**Biochemist:** The target is a DUF306 domain-containing protein from Weeksellaceae.

Target sequence: MKNLFLSIAAAAVLASCGTMSSASASKVGKAQPSLANTKWTLADNVKGKVPTLNIEGEKINGNGGCNNYFGTATISPSTGDFSAGQLGSTKMMCNNMSVEQNFMDMVGKANKYVISGTTLELYKDNLLLLKFNKAE

Starting binder sequence: SNYEIELYPGKKYEKDGVIYNTYYYSVNGEPPEGSYEVPENLDMSEEEIPEWMKRFILRDLREQEQ

Backbone model:
């Protein structure tokens, strides 16, 4: 009589190839809806004030989690381009400075955007940096 | 509520290779309450910059009333 114990070794060899985890990433670099006159709130849960991004023509503004910011972005719906320039801001110290530093860094690195329904995503090439919900 | 906002130029300084202008602001003639840092290479006209700063100061003041 044989007792066969099958030990399941979890050999998880995951495919490394971009995972196709985001259908939105396939839209990067393609024509997008206009960003003009839209308002966005970061979709992530963060400590403290939730960062925002508002678009008024080529002007952008919002709160980065602590400080207000404003400036200009080059935005082209025909290619999905989004590129923020240098930004002016308030100068305060807050408990959530890591949230603001990450948010402002990601905004500054972005070069593409994708809108899907009520969501906005900012990308550096095919790398998702930030995800927003439309503010309403 | 109505607010009178005055902006005052401050010193320049450099951070990470970018030169910033500092602006202090006061509300209703009170001593200055805060400041903005504005990069010299901001792609906005010099006329627009104070309008944007005042706009956000007003928004913050009105939020504090709630």
């Amino acid at each position: 009589m044989k007792n066969l114990f099958l030990s399941i070794a979890a050999a998880a060899v995951l495919a490394s190839c971009g995972t196709m985890s985001s259908a939105s990433a396939s839209k990067v670099g393609k024509a997008q809806p206009s960003l003009a006159n839209t308002k966005w709130t970061l979709a992530d849960n963060v400590k403290g004030k939730v960062p925002t991004l508002n678009i008024e023509g080529e002007k952008i503004n919002g709160n980065g989690g602590c400080n207000n910011y404003f400036g200009t972005a080059t935005i082209s719906p025909s290619t999905g381009d989004f590129s923020a320039g240098q930004l002016g801001s308030t100068k305060m110290m807050c408990n959530n400075m890591s949230v603001e530093q990450n948010f402002m860094d990601m905004v500054g690195k972005a070069n593409k955007y994708v809108i899907s329904g009520t969501t906005l995503e900012l990308y550096k090439d095919n790398l998702l940096l930030l995800k927003f919900n439309k503010a309403e | 509520s109505n607010y009178e906002i005055e902006l005052y130029p401050g010193k320049k300084y450099e951070k990470d290779g970018v030169i910033y202008n500092t602006y202090y602001y006061s509300v209703n003639g009170e001593p200055p309450e805060g400041s903005y840092e504005v990069p010299e290479n901001l792609d906005m006209s010099e006329e627009e910059i104070p309008e944007w700063m005042k706009r956000f100061i007003l928004r913050d003041l009105r939020e504090q009333e709630q």

All the structures and binding effects we discuss are predictions, not measurements.

The first variant has aspartate in place of the binder's Asn41, a loop residue resting against target Gln86. True or false: it no longer binds as well as the parent sequence.

**Structural biologist:** True, it is predicted to bind less well. Aspartate only grazes Gln86, perhaps because a charged group prefers water more than the neutral amide does. The parent sequence changes only when a variant improves on it, so Asn41 stays.

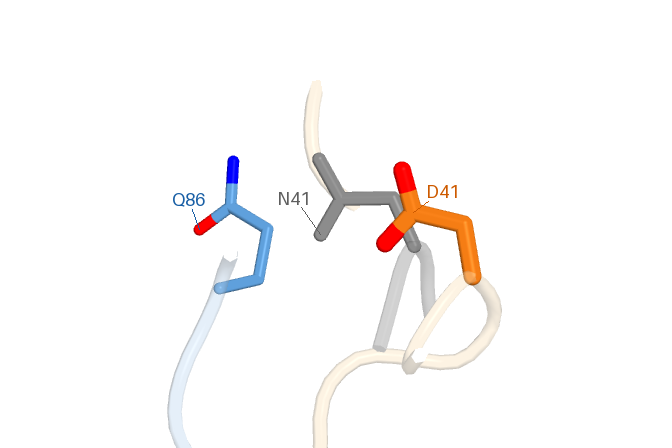
Aspartate in place of Asn41 near target Gln86, with the old side chain gray, the new one orange and target residues blue. Throughout, dashed lines are the polar contacts of just the one model drawn; a bond that most other predictions lack is treated as absent in the text.

**Biochemist:** Next come histidine in place of Val18, which brushes target Gln86 from the binder's second strand, and serine in place of Arg59, which hydrogen-bonds to target Asn68 from the helix. Harmful or helpful?

**Structural biologist:** Harmful, the predictions suggest. His18 settles against Gln86 and binder Phe56 gains contact with target Tyr69, but serine loses the bond to Asn68. That loss may outweigh the gains, though either replacement could be responsible.

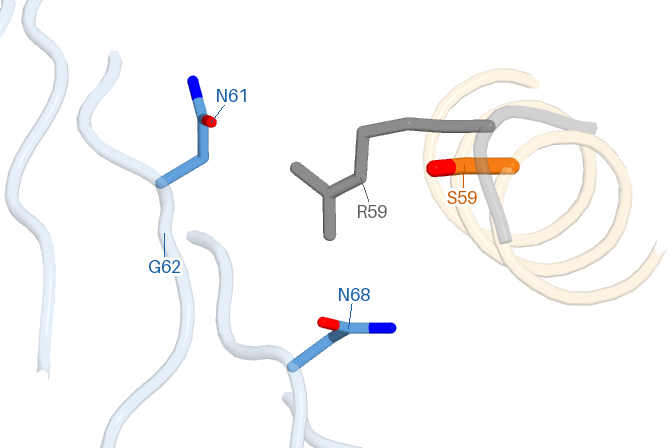
Serine in place of Arg59, with target Asn61, Gly62 and Asn68.

**Biochemist:** Phe56 in the binder's helix lies against target Asn61 and Phe70. Is the variant with glutamate in its place a stronger binder than the parent sequence?

**Structural biologist:** No, it is predicted to be far weaker, with no reliable bound arrangement. A carboxylate is probably a poor substitute for a ring that covers the nonpolar surface of Phe70.

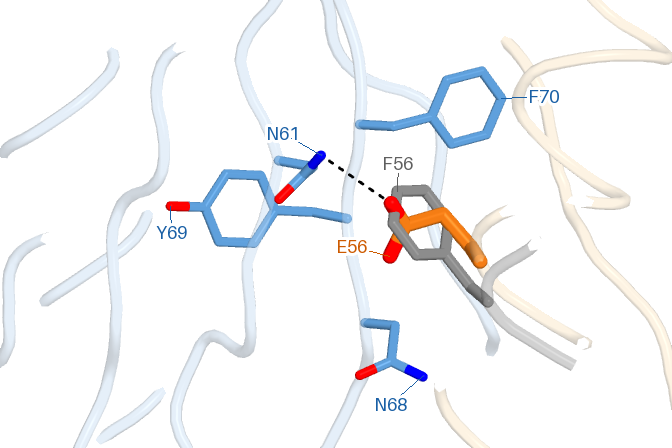
Glutamate in place of Phe56, with target Asn61, Asn68, Tyr69 and Phe70.

**Biochemist:** Tyr36, on the binder's third strand, touches target Phe70, Ser89 and Thr90. Would glutamate in its place help or hurt the interaction?

**Structural biologist:** Hurt, and badly, in the prediction. The binder cannot be placed with confidence. This patch seems to want an aromatic ring, and glutamate brings a charge that is costly to bury.

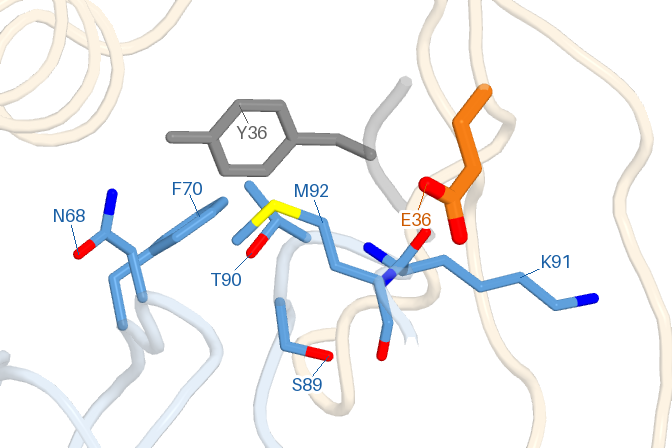
Glutamate in place of Tyr36, overlaid on the parent's pose, with target Phe70, Ser89 and Thr90.

**Biochemist:** Trp52 in the binder's helix spans target Glu56, Lys59, Asn61 and Phe70. True or false: with phenylalanine in its place, binding falls off.

**Structural biologist:** True, computed binding is weaker. The smaller ring loses Glu56 but keeps the rest, and binder Arg59 loses its hydrogen bond to target Asn68. Tryptophan's broader face probably covers this surface better.

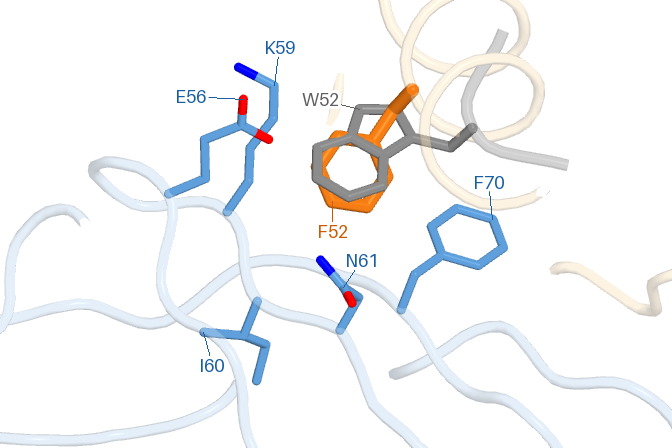
Phenylalanine in place of Trp52, with target Glu56, Lys59, Asn61 and Phe70.

**Biochemist:** In the same helix, Glu48 forms a salt bridge with target Lys59, and Ile49 touches target Phe70. Is glutamine in place of Glu48, with asparagine in place of Ile49, harmful or helpful?

**Structural biologist:** Harmful, as modelled. Neither new residue holds a steady contact, and the binder shifts. Its Val18, Val38 and Glu47 now meet target Gln86, Phe70 and Lys59, respectively, while its Tyr36 leaves target Ser89 and Thr90 and its Glu37 loses a salt bridge to target Lys91. The cost may come from the lost charge, the lost hydrophobic contact or both.

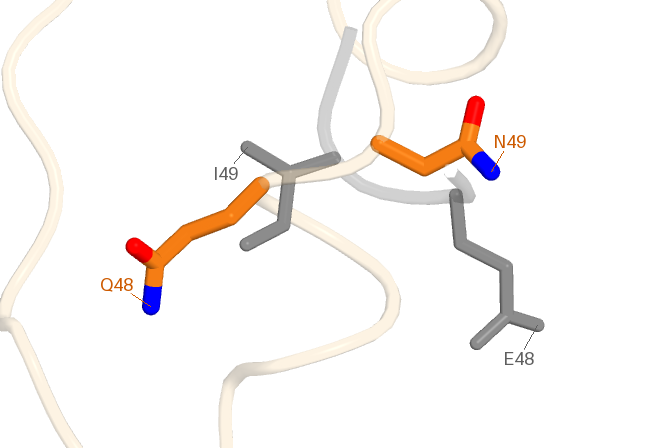
Glutamine in place of Glu48 and asparagine in place of Ile49, with the old binder overlaid on the new pose.

**Biochemist:** Now take alanine in place of both Glu48, the partner of target Lys59, and Pro39, which meets target Gln86 and Leu87 from the third strand. Is this variant a stronger binder?

**Structural biologist:** No, it is expected to be much weaker, and no dependable complex emerges. Proline's snug, rigid ring and glutamate's charge disappear together, so I cannot separate their effects.

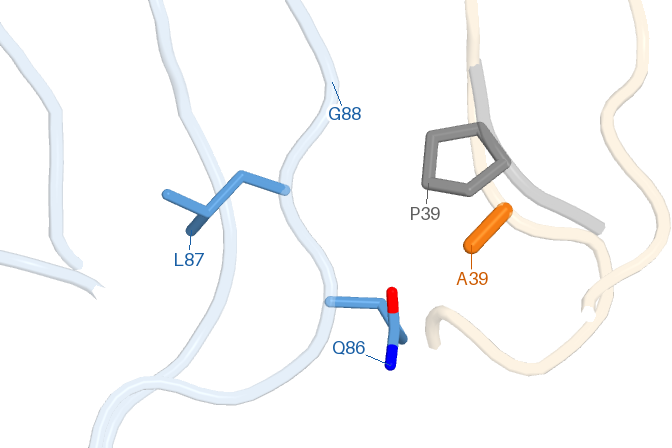
Alanine in place of Pro39, with target Gln86, Leu87 and Gly88.

**Biochemist:** The binder's loop residue Met44 lies across target Lys59, Phe70 and Gly71. Would glutamate in its place help or hurt?

**Structural biologist:** Hurt severely, by prediction, leaving the binder's position uncertain. Glutamate could in principle pair with Lys59, but methionine's flexible, nonpolar cover over Phe70 probably matters more.

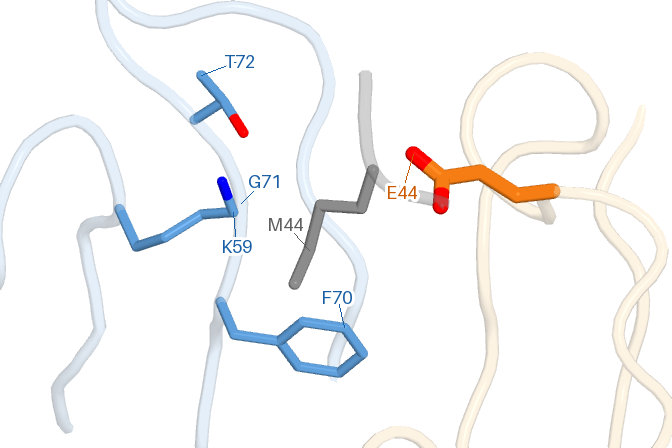
Glutamate in place of Met44, overlaid on the parent's pose, with target Lys59, Phe70 and Gly71.

**Biochemist:** Serine goes in place of both Val18, which skims target Gln86, and Tyr36, which contacts target Phe70, Ser89 and Thr90. True or false: this variant binds less well than the parent sequence.

**Structural biologist:** True, far less well in the prediction, with no convincing complex. Losing the ring at binder position 36 would fit the glutamate result there, although the replacement at 18 may contribute.

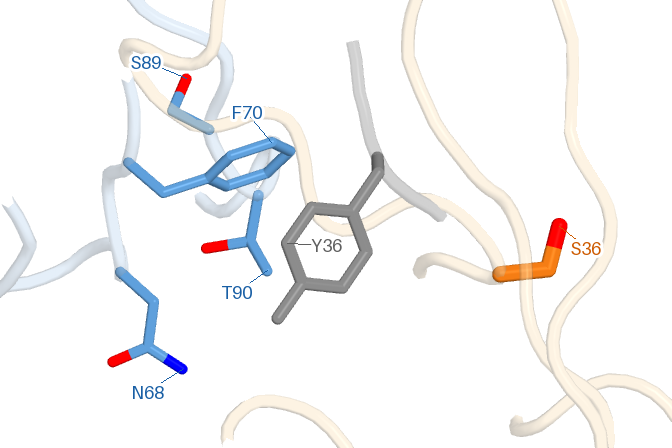
Serine in place of Tyr36, overlaid on the parent's pose, with target Phe70, Ser89 and Thr90.

**Biochemist:** Met53 in the binder's helix also leans on target Phe70. Is glutamine in its place harmful or helpful?

**Structural biologist:** Very harmful, apparently, and the predicted placement is unreliable. Glutamine is close to methionine in size, so its polarity is the likely problem beside that ring.

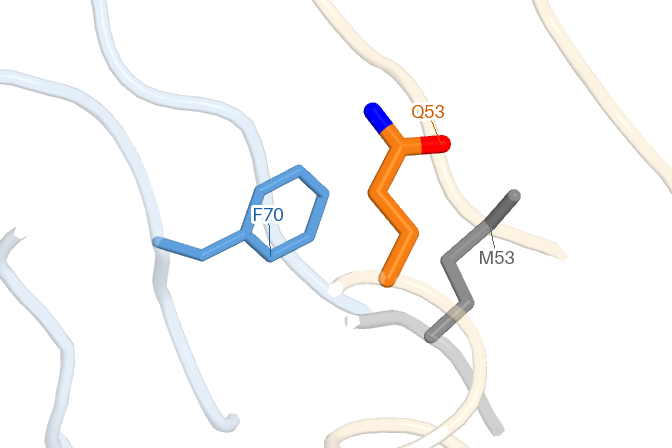
Glutamine in place of Met53, with target Phe70.

**Biochemist:** Tyr20, on the binder's second strand, only just reaches target Gln86. Does asparagine in its place make a stronger binder?

**Structural biologist:** No, predicted binding is far weaker, without a trustworthy bound structure. So faint a contact doesn't explain that. The tyrosine may support the binder's own fold.

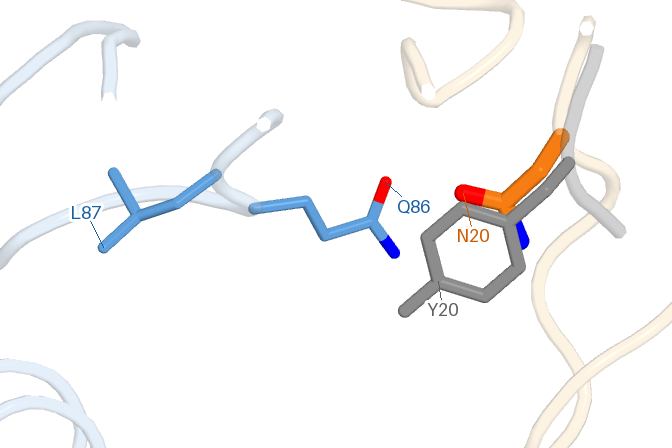
Asparagine in place of Tyr20, with target Gln86 and Leu87.

**Biochemist:** Asp60 in the binder's helix hydrogen-bonds to target Asn68. Would leucine in its place help or hurt?

**Structural biologist:** It is expected to hurt greatly, and no clear binding arrangement remains. Leucine's side chain cannot make that bond and may be ill suited to a polar spot. The parent sequence is still the starting one.

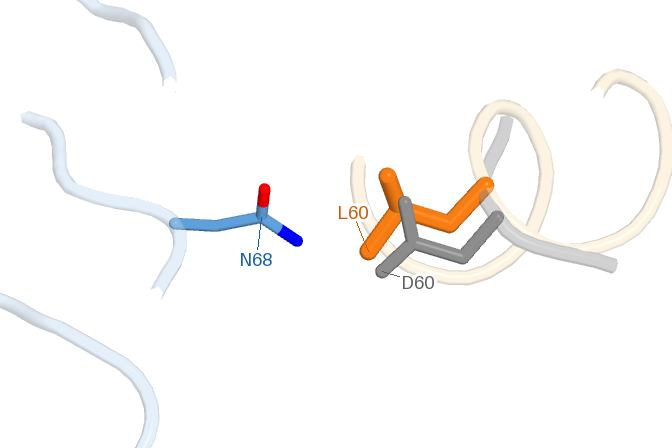
Leucine in place of Asp60, overlaid on the parent's pose, with target Asn68.

**Biochemist:** Consider phenylalanine in place of Tyr36, the ring against target Phe70, Ser89 and Thr90. True or false: the binder no longer binds as well.

**Structural biologist:** False; it is predicted to bind better, and this becomes the parent sequence. Phe36 keeps the same partners. Binder Asp43 and Phe56 gain packing against target Thr72 and Tyr69, respectively, while binder Glu37 loses its salt bridge to target Lys91 and binder Trp52 leaves target Glu56. The ring seems to do the work, and shedding the hydroxyl may make it easier to bury.

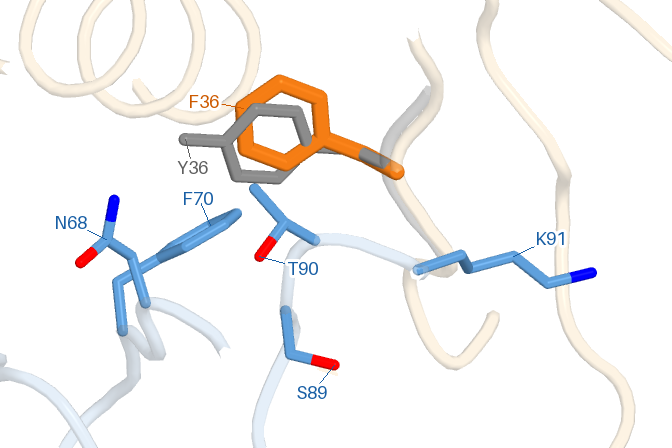
Phenylalanine in place of Tyr36, with target Phe70, Ser89 and Thr90.

**Biochemist:** Next door on that strand, Ser35 makes a backbone hydrogen bond with the backbone of target Lys91. Is tyrosine in its place harmful or helpful?

**Structural biologist:** Harmful, according to the prediction, so serine stays. Tyrosine keeps the bond and rests against Lys91, and binder Glu37 regains its salt bridge to that lysine. These added contacts don't account for the decline.

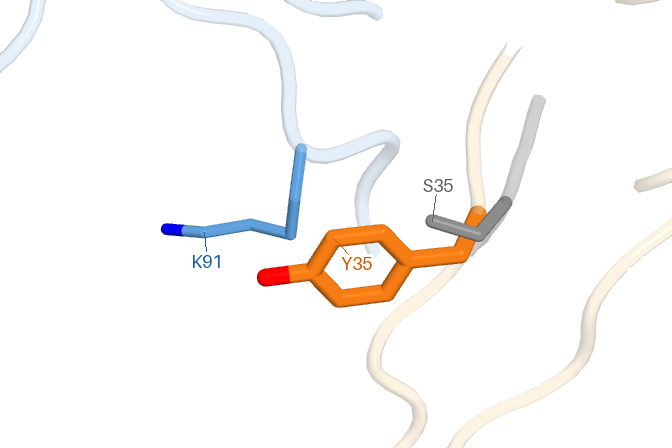
Tyrosine in place of Ser35, with target Lys91.

**Biochemist:** What about leucine in place of Phe36, which sits against target Phe70, Ser89 and Thr90? Is that variant stronger than the parent sequence?

**Structural biologist:** No, far weaker as computed, with no well-defined complex. Being hydrophobic is apparently not enough. Leucine, glutamate and serine variants all fare poorly, which points to a need for a flat aromatic ring.

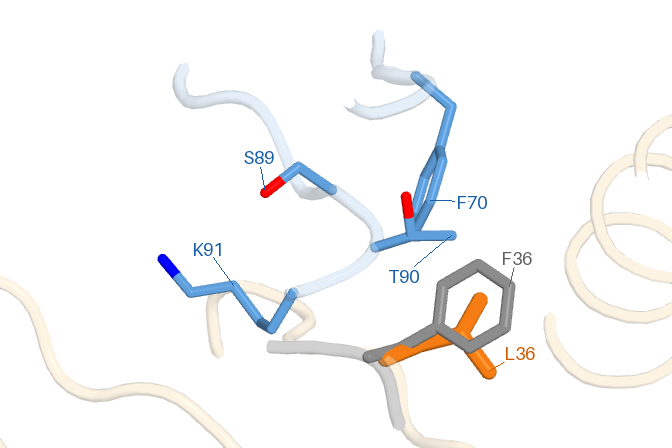
Leucine in place of Phe36, with target Phe70, Ser89 and Thr90.

**Biochemist:** The binder's Thr22, on the second strand, grazes target Lys91, and its loop residue Leu42 touches target Phe70 and Leu87. Would glutamate in place of Thr22, with methionine in place of Leu42, help or hurt?

**Structural biologist:** Help, in the prediction, and both enter the parent sequence. Glu22 lies along Lys91 and forms a salt bridge with it, while Met42 keeps leucine's partners and adds target Gly88. Binder Tyr13 gains a hydrogen bond to target Lys91, and binder Asn41 leaves target Gln86. Charge pairing, methionine's longer reach or both could explain the gain.

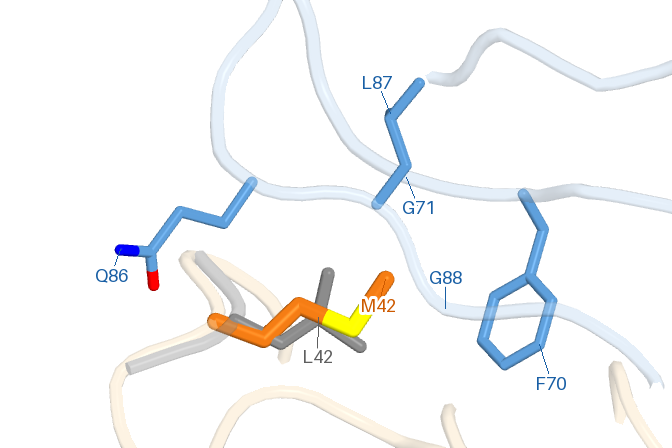
Methionine in place of Leu42, with target Phe70, Leu87 and Gly88.

**Biochemist:** Pro50 in the binder's helix has no lasting contact with the target. True or false: with glutamate in its place, the binder binds less well.

**Structural biologist:** False; modelled binding improves, and Glu50 is carried forward. It has no steady target contact either, and binder Tyr13 loses its bond to target Lys91, so the contacts offer no explanation. Glutamate might suit the helix or the binder's overall charge better.

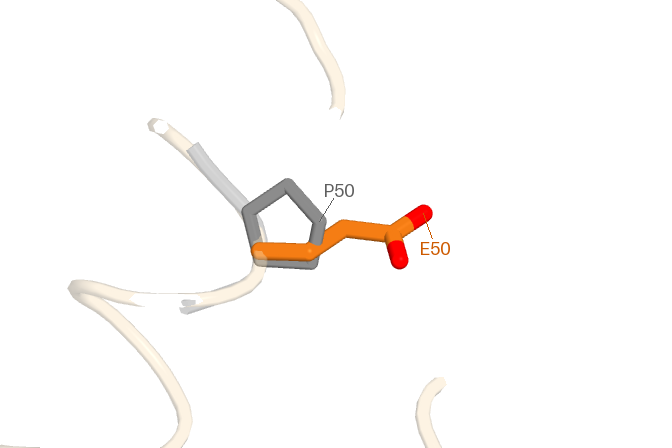
Glutamate in place of the binder's Pro50, with no target residue near enough to show.

**Biochemist:** The binder's Trp52 now rests on target Asn61 and Phe70. Is leucine in its place harmful or helpful?

**Structural biologist:** Very harmful, by prediction, so tryptophan stays. Leucine touches only Phe70, and binder Met44 loses its contact with that ring, although binder Tyr13 regains its bond to target Lys91. Together with the phenylalanine variant here, this suggests that the position needs a large aromatic surface.

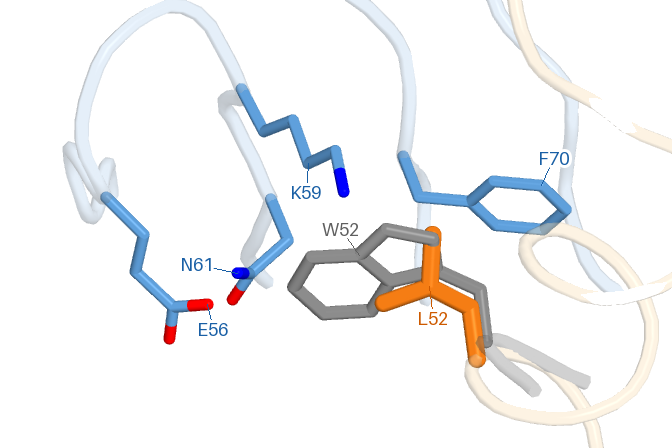
Leucine in place of Trp52, with target Glu56, Lys59, Asn61 and Phe70.

**Biochemist:** Tyr13, on the binder's first strand, only brushes target Lys91 in the parent sequence. Is the variant with histidine in its place a stronger binder?

**Structural biologist:** No, predicted binding is about equivalent, and Tyr13 stays. Histidine touches Lys91 just as lightly, and binder Phe36 loses contact with target Phe70 at no evident cost. Position 13 seems peripheral enough to accept either ring.

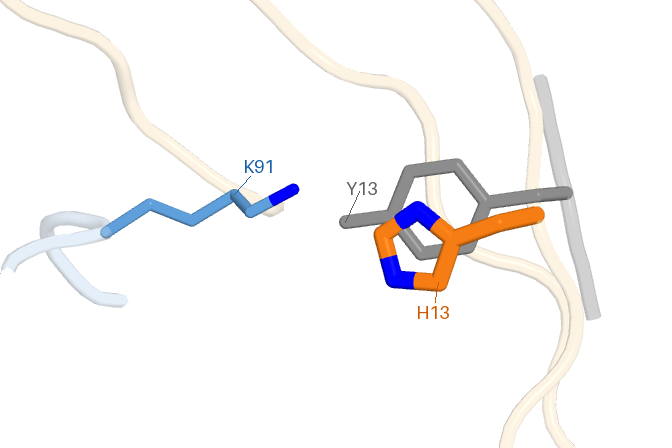
Histidine in place of Tyr13, with target Lys91.

**Biochemist:** Which design is best overall?

**Structural biologist:** The one with glutamate in place of Thr22, phenylalanine in place of Tyr36, methionine in place of Leu42 and glutamate in place of Pro50. It is predicted to bind far better than the starting design, with a confidently modelled interface.

Final sequence: SNYEIELYPGKKYEKDGVIYNEYYYSVNGEPPEGSFEVPENMDMSEEEIEEWMKRFILRDLREQEQ

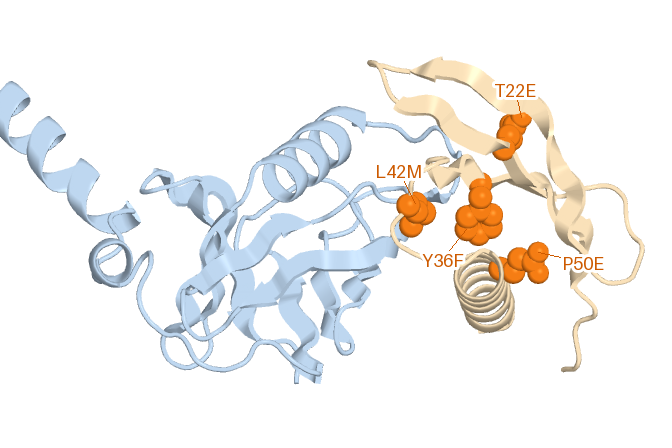
The whole final complex, with the target pale blue, the binder pale orange and side chains that differ from the start as orange spheres.

**Biochemist:** So what does this target want from a binder?

**Structural biologist:** The predictions favor a nonpolar enclosure around target Phe70, built from binder Phe36, Met42, Met44, Ile49, Trp52, Met53 and Phe56. Position 36 does best with an aromatic ring, phenylalanine ahead of tyrosine, and position 52 with tryptophan. Alongside, binder Ser35 and Glu37 pair backbone to backbone with target Lys91 and Ser89, and binder Pro39 fits against target Gln86 and Leu87.

Around that core, the favored design matches charges: binder Glu22 with target Lys91, binder Glu48 with target Lys59, and binder Arg55 with target Glu56. The predictions also favor the binder's Tyr20, Asn41, Glu50 and Asp60, although none makes a firm target contact in the final complex.

They argue against charged or polar replacements around target Phe70, and against leucine where the binder has a ring at 36 or 52. Nor do they reward every added contact, as tyrosine at binder position 35 shows.